The target was an aspartyl protease from Cyanophyceae.

Target sequence: MIEGYFGENGQLFFEIELVTNDGLNLAVDALFDSGFAGFMAINTQDLDGLEWLYSGEEMLRTAKGESKFQIYLGQVILDGKQYQIPVNVGKGINEILLGSEWLKLLRLVVDFPENILTLG

Starting minibinder sequence: RRPLTAEEARAFVRENIDRRFGGMDREEALRKLEAEESRMSPGAVADRRAIIETGTDEAVDNFAERYPEKIERAYGMQLERKVRRAQ

A model of the two together, with the target as the first chain:
Amino acid sequence: MIEGYFGENGQLFFEIELVTNDGLNLAVDALFDSGFAGFMAINTQDLDGLEWLYSGEEMLRTAKGESKFQIYLGQVILDGKQYQIPVNVGKGINEILLGSEWLKLLRLVVDFPENILTLG
Amino acid sequence: RRPLTAEEARAFVRENIDRRFGGMDREEALRKLEAEESRMSPGAVADRRAIIETGTDEAVDNFAERYPEKIERAYGMQLERKVRRAQ
Repeated sequence: MIEGYFGENGQLFFEIELVTNDGLNLAVDALFDSGFAGFMAINTQDLDGLEWLYSGEEMLRTAKGESKFQIYLGQVILDGKQYQIPVNVGKGINEILLGSEWLKLLRLVVDFPENILTLG
Repeated sequence: RRPLTAEEARAFVRENIDRRFGGMDREEALRKLEAEESRMSPGAVADRRAIIETGTDEAVDNFAERYPEKIERAYGMQLERKVRRAQ
């Protein structure tokens, strides 16, 4: 399992690794967002240097209605394991998001009083 | 964004290698690299193998110099997406 940290406003942050298509490991902070029904979302600008392969588009319902997202085949290392996952890519995403699909594979523990945040 | 110095590029490549193979002896690291080679170009595998086998600054510099624009973009994304934590 990996340890996360709480942001100033109670956000759930974890350090993960993104793997570029040419095998570079990038240590980045990601925000866990249980309201995102997917594995990962990134800003369109984050694709620079990742060289992940485009896989299609999806329409997803948001608070503002339905929005179209591009889907890329991403590579992530989390808890020492490498995953190939679909990644939603769109404009206006200000953090790298981890979504609820991870909870089908991993256990999230959030304990603000004890300052415990883990995923694994 | 400014170009990386050679020292910055070397440090970034070493950090990358350490994240993927740190704490392993050479034989373990080479077995892991072989298990992952299908996800990399043959050149990327060769560069990493040279660093694992020799540990020299020359091997690291060769890797960094082969893909200078990719290194710069990857380094930039990593820097942009690392949140500084309050002390």

All structures and outcomes here were computed from models of the interface, not measured.

The first mutant carried Ala74Asn in binder helix 5, where alanine had rested against target Leu26. Predicted affinity decreased relative to the starting sequence, which remained the working design. The mutant could not be placed reliably on the target, so its contacts offered no explanation.

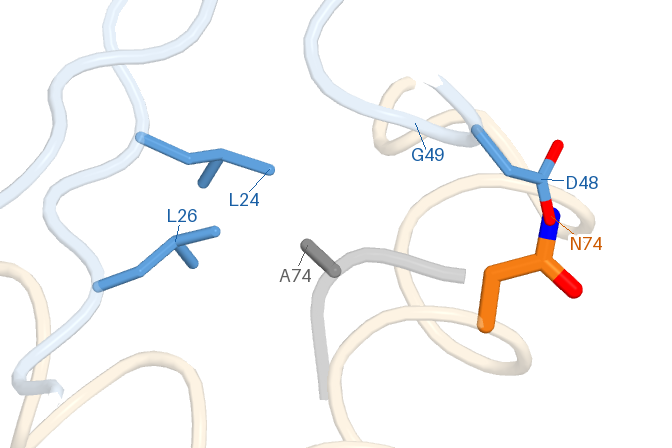
Ala74Asn laid onto the earlier pose, with the old side chain gray, the new one orange and target Leu24, Leu26, Asp48 and Gly49 blue. Each close-up shows one of several predicted models, with close polar atoms joined by dashes; only those that persist from model to model count as bonds in the text.

The next mutant paired Tyr67Arg, at a loop position without steady contacts, with Arg81Lys in helix 5. Arg81 had touched target Val28 and Ile96, salt-bridged Asp46 and hydrogen-bonded to the Asp29 and Asn94 backbones. Versus the working design, the pair was predicted to bind better, and both were kept. Arg67 formed a salt bridge with target Asp22, which also gained a hydrogen bond from binder Ser41, while Lys81 lost only the Asn94 bond. The new charge pairing may have helped, but neither substitution was tested alone.

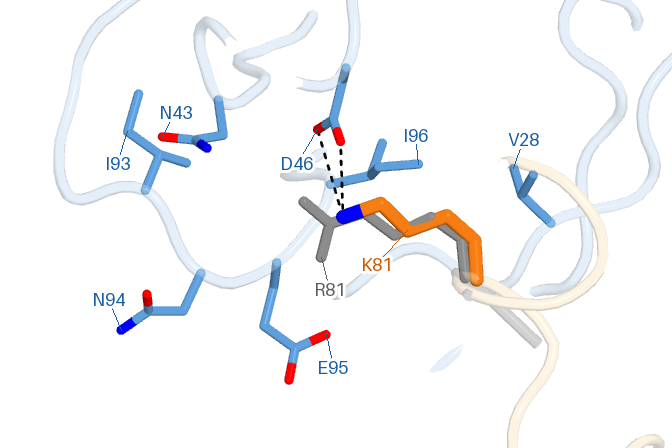
Arg81Lys with target Val28, Asp46, Asn94 and Ile96.

Arg20Tyr replaced a helix 1 residue that had hydrogen-bonded to target Gln82. The computed verdict was an equivalent binder, and Arg20 stayed. Tyrosine lay against target Asn25, and small gains and losses elsewhere may have cancelled out.

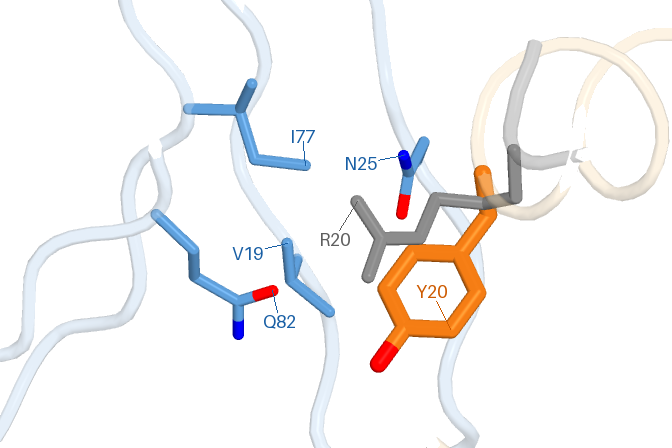
Arg20Tyr with target Val19, Asn25 and Gln82.

Lys70Ile removed a helix 5 charge that had paired with target Asp22 and Glu51. Modelled affinity stood below that of the working design, so lysine was retained. Isoleucine still touched Glu51 but could not form salt bridges, and binder Arg73 lost its own bridge to that residue. This acidic patch probably needed a positive partner.

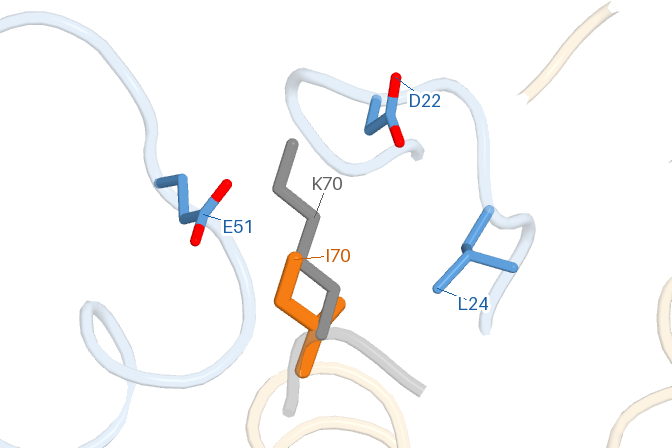
Lys70Ile with target Asp22, Leu24 and Glu51.

Lys81Gln altered the lysine that touched target Val28 and Ile96, bonded to the Asp29 backbone and salt-bridged Asp46. Following the substitution, predicted binding was essentially unaltered, and Lys81 stayed. Glutamine gave up the salt bridge but preserved the packing and a hydrogen bond to Asp29. Charge here seemed dispensable, although a new bridge from binder Arg1 to target Asp48 may have compensated.

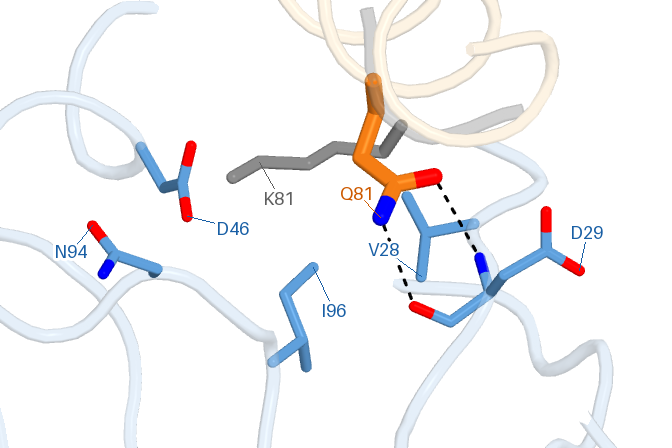
Lys81Gln with target Val28, Asp29, Asp46 and Ile96.

Met40Ile changed a binder loop residue that only grazed target Asn21, Asp22 and Gly23. Relative to the working design, computed binding persisted about unchanged, and the substitution was left out. Isoleucine sat more closely against that target loop, but a hydrophobic side chain perhaps had little to gain on so polar a surface.

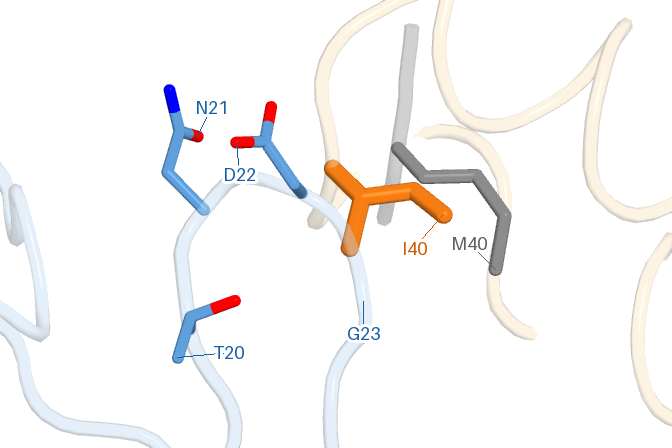
Met40Ile with target Asn21, Asp22 and Gly23.

Gln78Leu replaced the helix 5 amide that hydrogen-bonded to the backbone of target Ala27. Predicted affinity decreased sharply from that of the working design, and the mutant was dropped. No dependable pose emerged. A leucine side chain cannot hydrogen-bond, so it may have left a backbone group on the target strand without a partner.

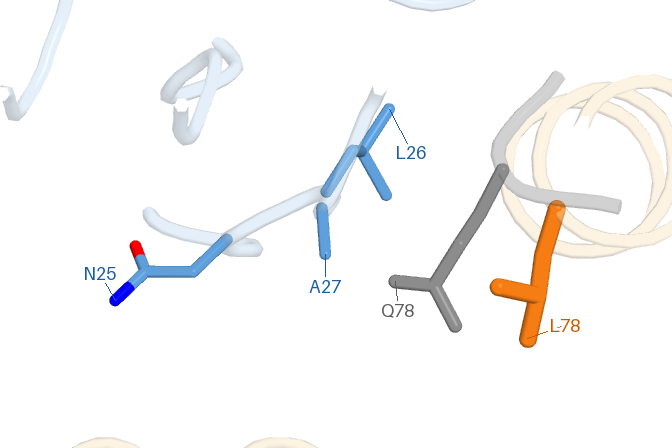
Gln78Leu with target Asn25, Leu26 and Ala27.

Met77Phe enlarged a helix 5 residue nestled against target Leu26, Asp46 and Leu50. The mutant was predicted to bind about as well as the working design, which kept methionine. The ring held those contacts and also reached target Leu18 and Val28, suggesting that this largely hydrophobic patch had room for more bulk but was already adequately filled.

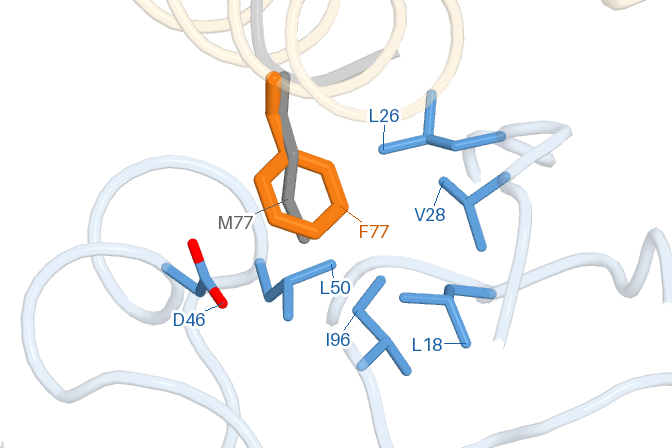
Met77Phe with target Leu18, Leu26, Val28, Asp46 and Leu50.

Gln78Tyr put an aromatic ring in place of the glutamine bonded to target Ala27. The computed verdict was a severely impaired binder, so Gln78 remained. The models settled on no reliable arrangement. Together with the leucine result, this suggested that the position needed a hydrogen-bonding group of the right size and reach, which tyrosine's distant hydroxyl did not supply.

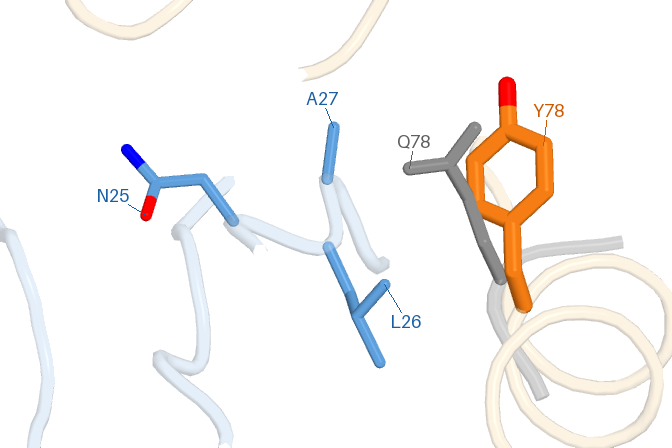
Gln78Tyr with target Asn25, Leu26 and Ala27.

Phe63Tyr added a hydroxyl to the helix 4 ring that leaned on target Leu24. Expected affinity stood level with that of the working design, and Phe63 was retained. Tyrosine made the same contact, so the shared ring was probably what counted.

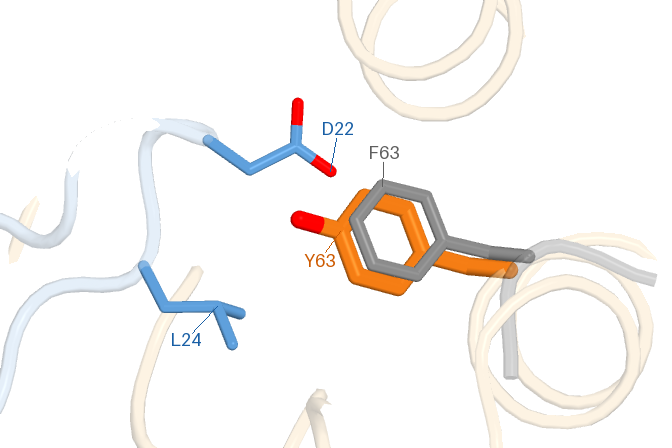
Phe63Tyr with target Asp22 and Leu24.

Lys70Tyr and Lys81Leu came together. Lys70 had salt-bridged target Asp22 and Glu51, while Lys81 had bridged target Asp46 and contacted Val28, Asp29 and Ile96. Following these substitutions, predicted binding was reduced, and neither was kept. The pose was uncertain and their effects could not be separated, though the earlier single mutants made the lost charge at position 70 the likelier cause.

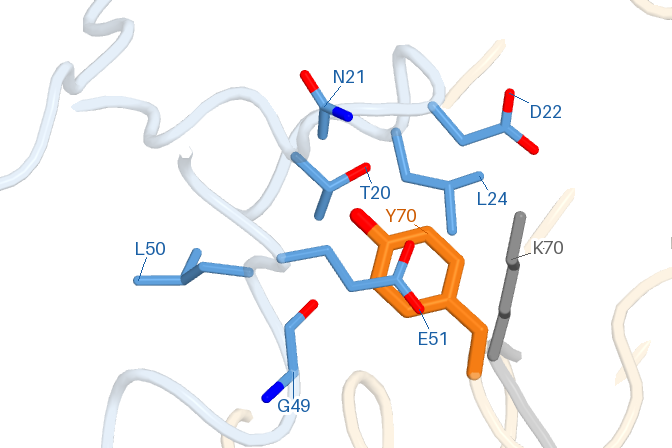
Lys70Tyr laid onto the earlier pose, with target Asp22, Leu24 and Glu51.

Arg84Ile changed a residue in the binder's C-terminal loop that lay against target Phe13. Modelled binding remained comparable to that of the working design, which kept arginine. Isoleucine made no lasting contact, while binder Val83 picked up target Tyr5. The Phe13 contact was apparently minor or easily replaced.

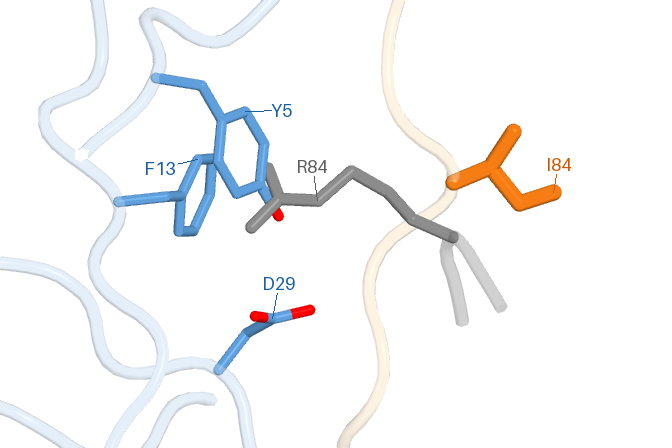
Arg84Ile with target Tyr5, Phe13 and Asp29.

Arg48Leu removed a helix 3 side chain that hydrogen-bonded to the backbones of target Asp22 and Gly23 and rested on the latter. Predicted affinity increased, and this mutant became the working design. Leucine merely brushed Asp22, but binder Arg19 gained packing and a backbone hydrogen bond at target Asn25, and binder Arg20 settled against Gly23. Leucine's own contacts did not explain the gain; removing arginine may have let helix 1 seat better.

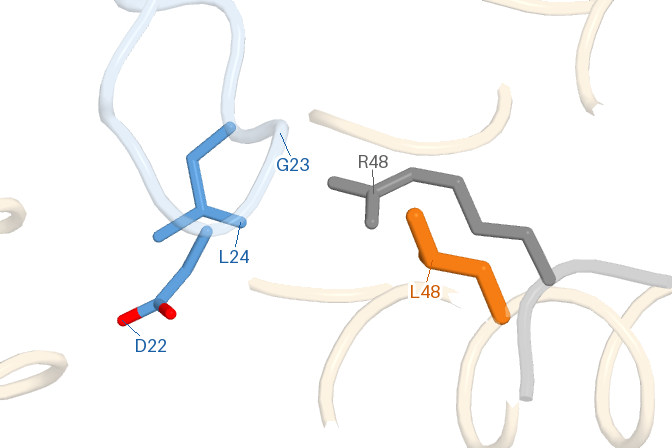
Arg48Leu with target Asp22, Gly23 and Leu24.

Lys70Ile was then tried in this background, where the lysine still paired with target Asp22 and Glu51. Versus the working design, it was predicted to bind far worse and was discarded. Isoleucine only skimmed target Asp22, Gly49 and Glu51, and the distant binder Val83 lost its hold on target Phe13 and Asp29. The lysine's salt bridges may therefore have helped position the whole of helix 5.

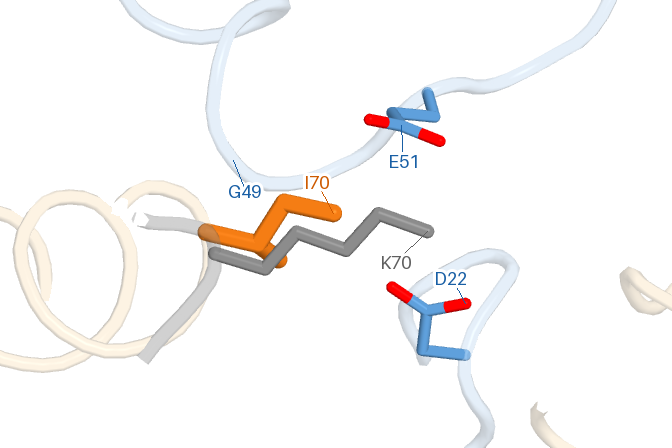
Lys70Ile with target Asp22, Gly49 and Glu51.

Arg67Asn and Arg85Val were combined in the binder's loops. Arg67 had salt-bridged target Asp22, while Arg85 had bridged target Glu15 and met Tyr5 through packing and a hydrogen bond. The computed verdict was an impaired binder, and both arginines stayed. Neither replacement held a steady contact, and binder Ser41 lost its bond to Asp22. Lost charge pairing at either site could have been responsible.

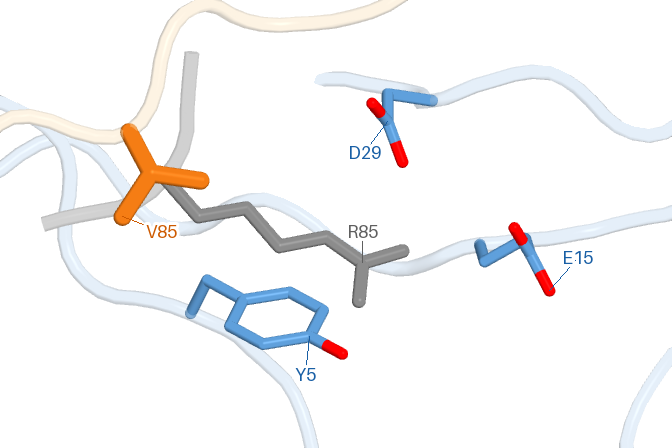
Arg85Val with target Tyr5, Glu15 and Asp29.

Arg85Glu, made alone, reversed the charge of the residue that engaged target Tyr5 and Glu15. Predicted affinity stood below that of the working design, so Arg85 was retained. Glutamate found no stable partner, plausibly because target Glu15 and Asp29 repelled it.

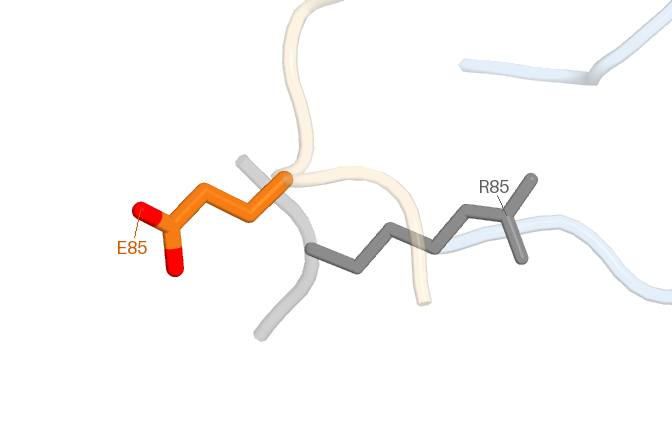
Arg85Glu with the old binder laid onto the new pose and no target residue near enough to draw.

Ala74Asn was tried again, with the alanine still resting on target Leu26. Following the substitution, predicted binding was enhanced, and it joined the working design. Asparagine kept the Leu26 contact and hydrogen-bonded to the backbone of target Gly49. Binder Asn16 also gained a bond to the Leu26 backbone, while binder Ser41 lost its bond to target Asp22. Since the same substitution had hurt the starting design, the intervening changes may have positioned helix 5 so that the amide could find a partner.

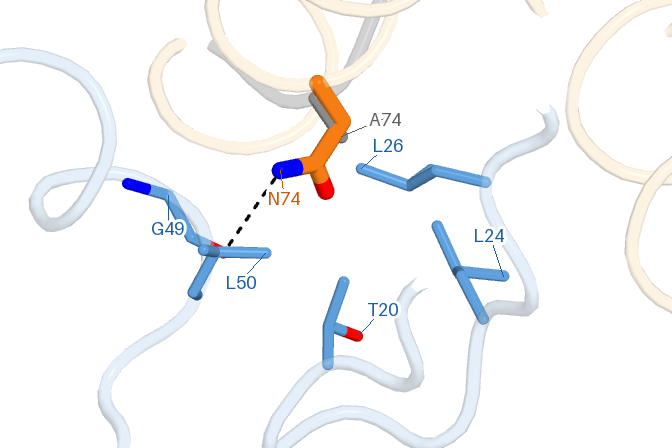
Ala74Asn with target Leu24, Leu26, Gly49 and Leu50.

That mutant was the best design overall. It carried Arg48Leu, Tyr67Arg, Ala74Asn and Arg81Lys, and was predicted to bind far better than the starting sequence, with a confidently modelled interface.

Final sequence: RRPLTAEEARAFVRENIDRRFGGMDREEALRKLEAEESRMSPGAVADLRAIIETGTDEAVDNFAERRPEKIERNYGMQLEKKVRRAQ

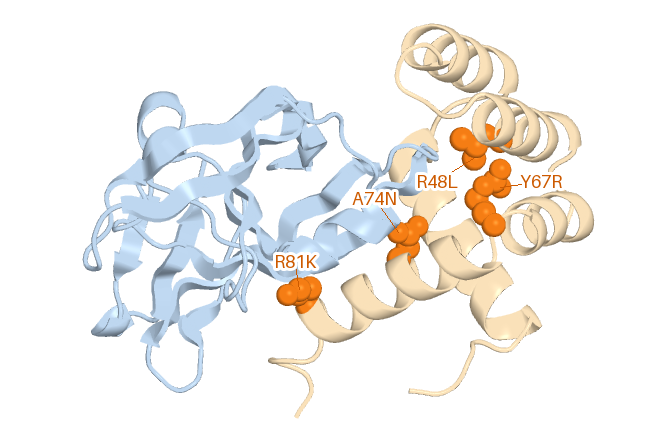
The final complex, with the target pale blue, the binder pale orange and side chains that differ from the start as orange spheres.

Taken together, the predictions favored a binder anchored by helix 5, with positive charges facing the target's acidic residues. The clearest cases were Lys70 against target Asp22 and Glu51, and Arg85 near target Glu15 and Asp29. Arg67 beside target Asp22 fitted this pattern but was never tested alone. The models also favored amides that reached the target backbone: Gln78 at Ala27 and, once the other substitutions were present, Asn74 at Gly49, supported by helix 1 Asn16 at Asn25 and Leu26.

The packing positions were more tolerant. Binder position 77 accepted methionine or phenylalanine, position 63 phenylalanine or tyrosine, and position 81 lysine or glutamine, while position 48 fared better with leucine than arginine. Extra packing at positions 40 and 77 brought no predicted benefit. The changes to avoid, according to the models, were removing the charge at position 70, reversing it at 85, and placing a hydrophobic or aromatic side chain at 78.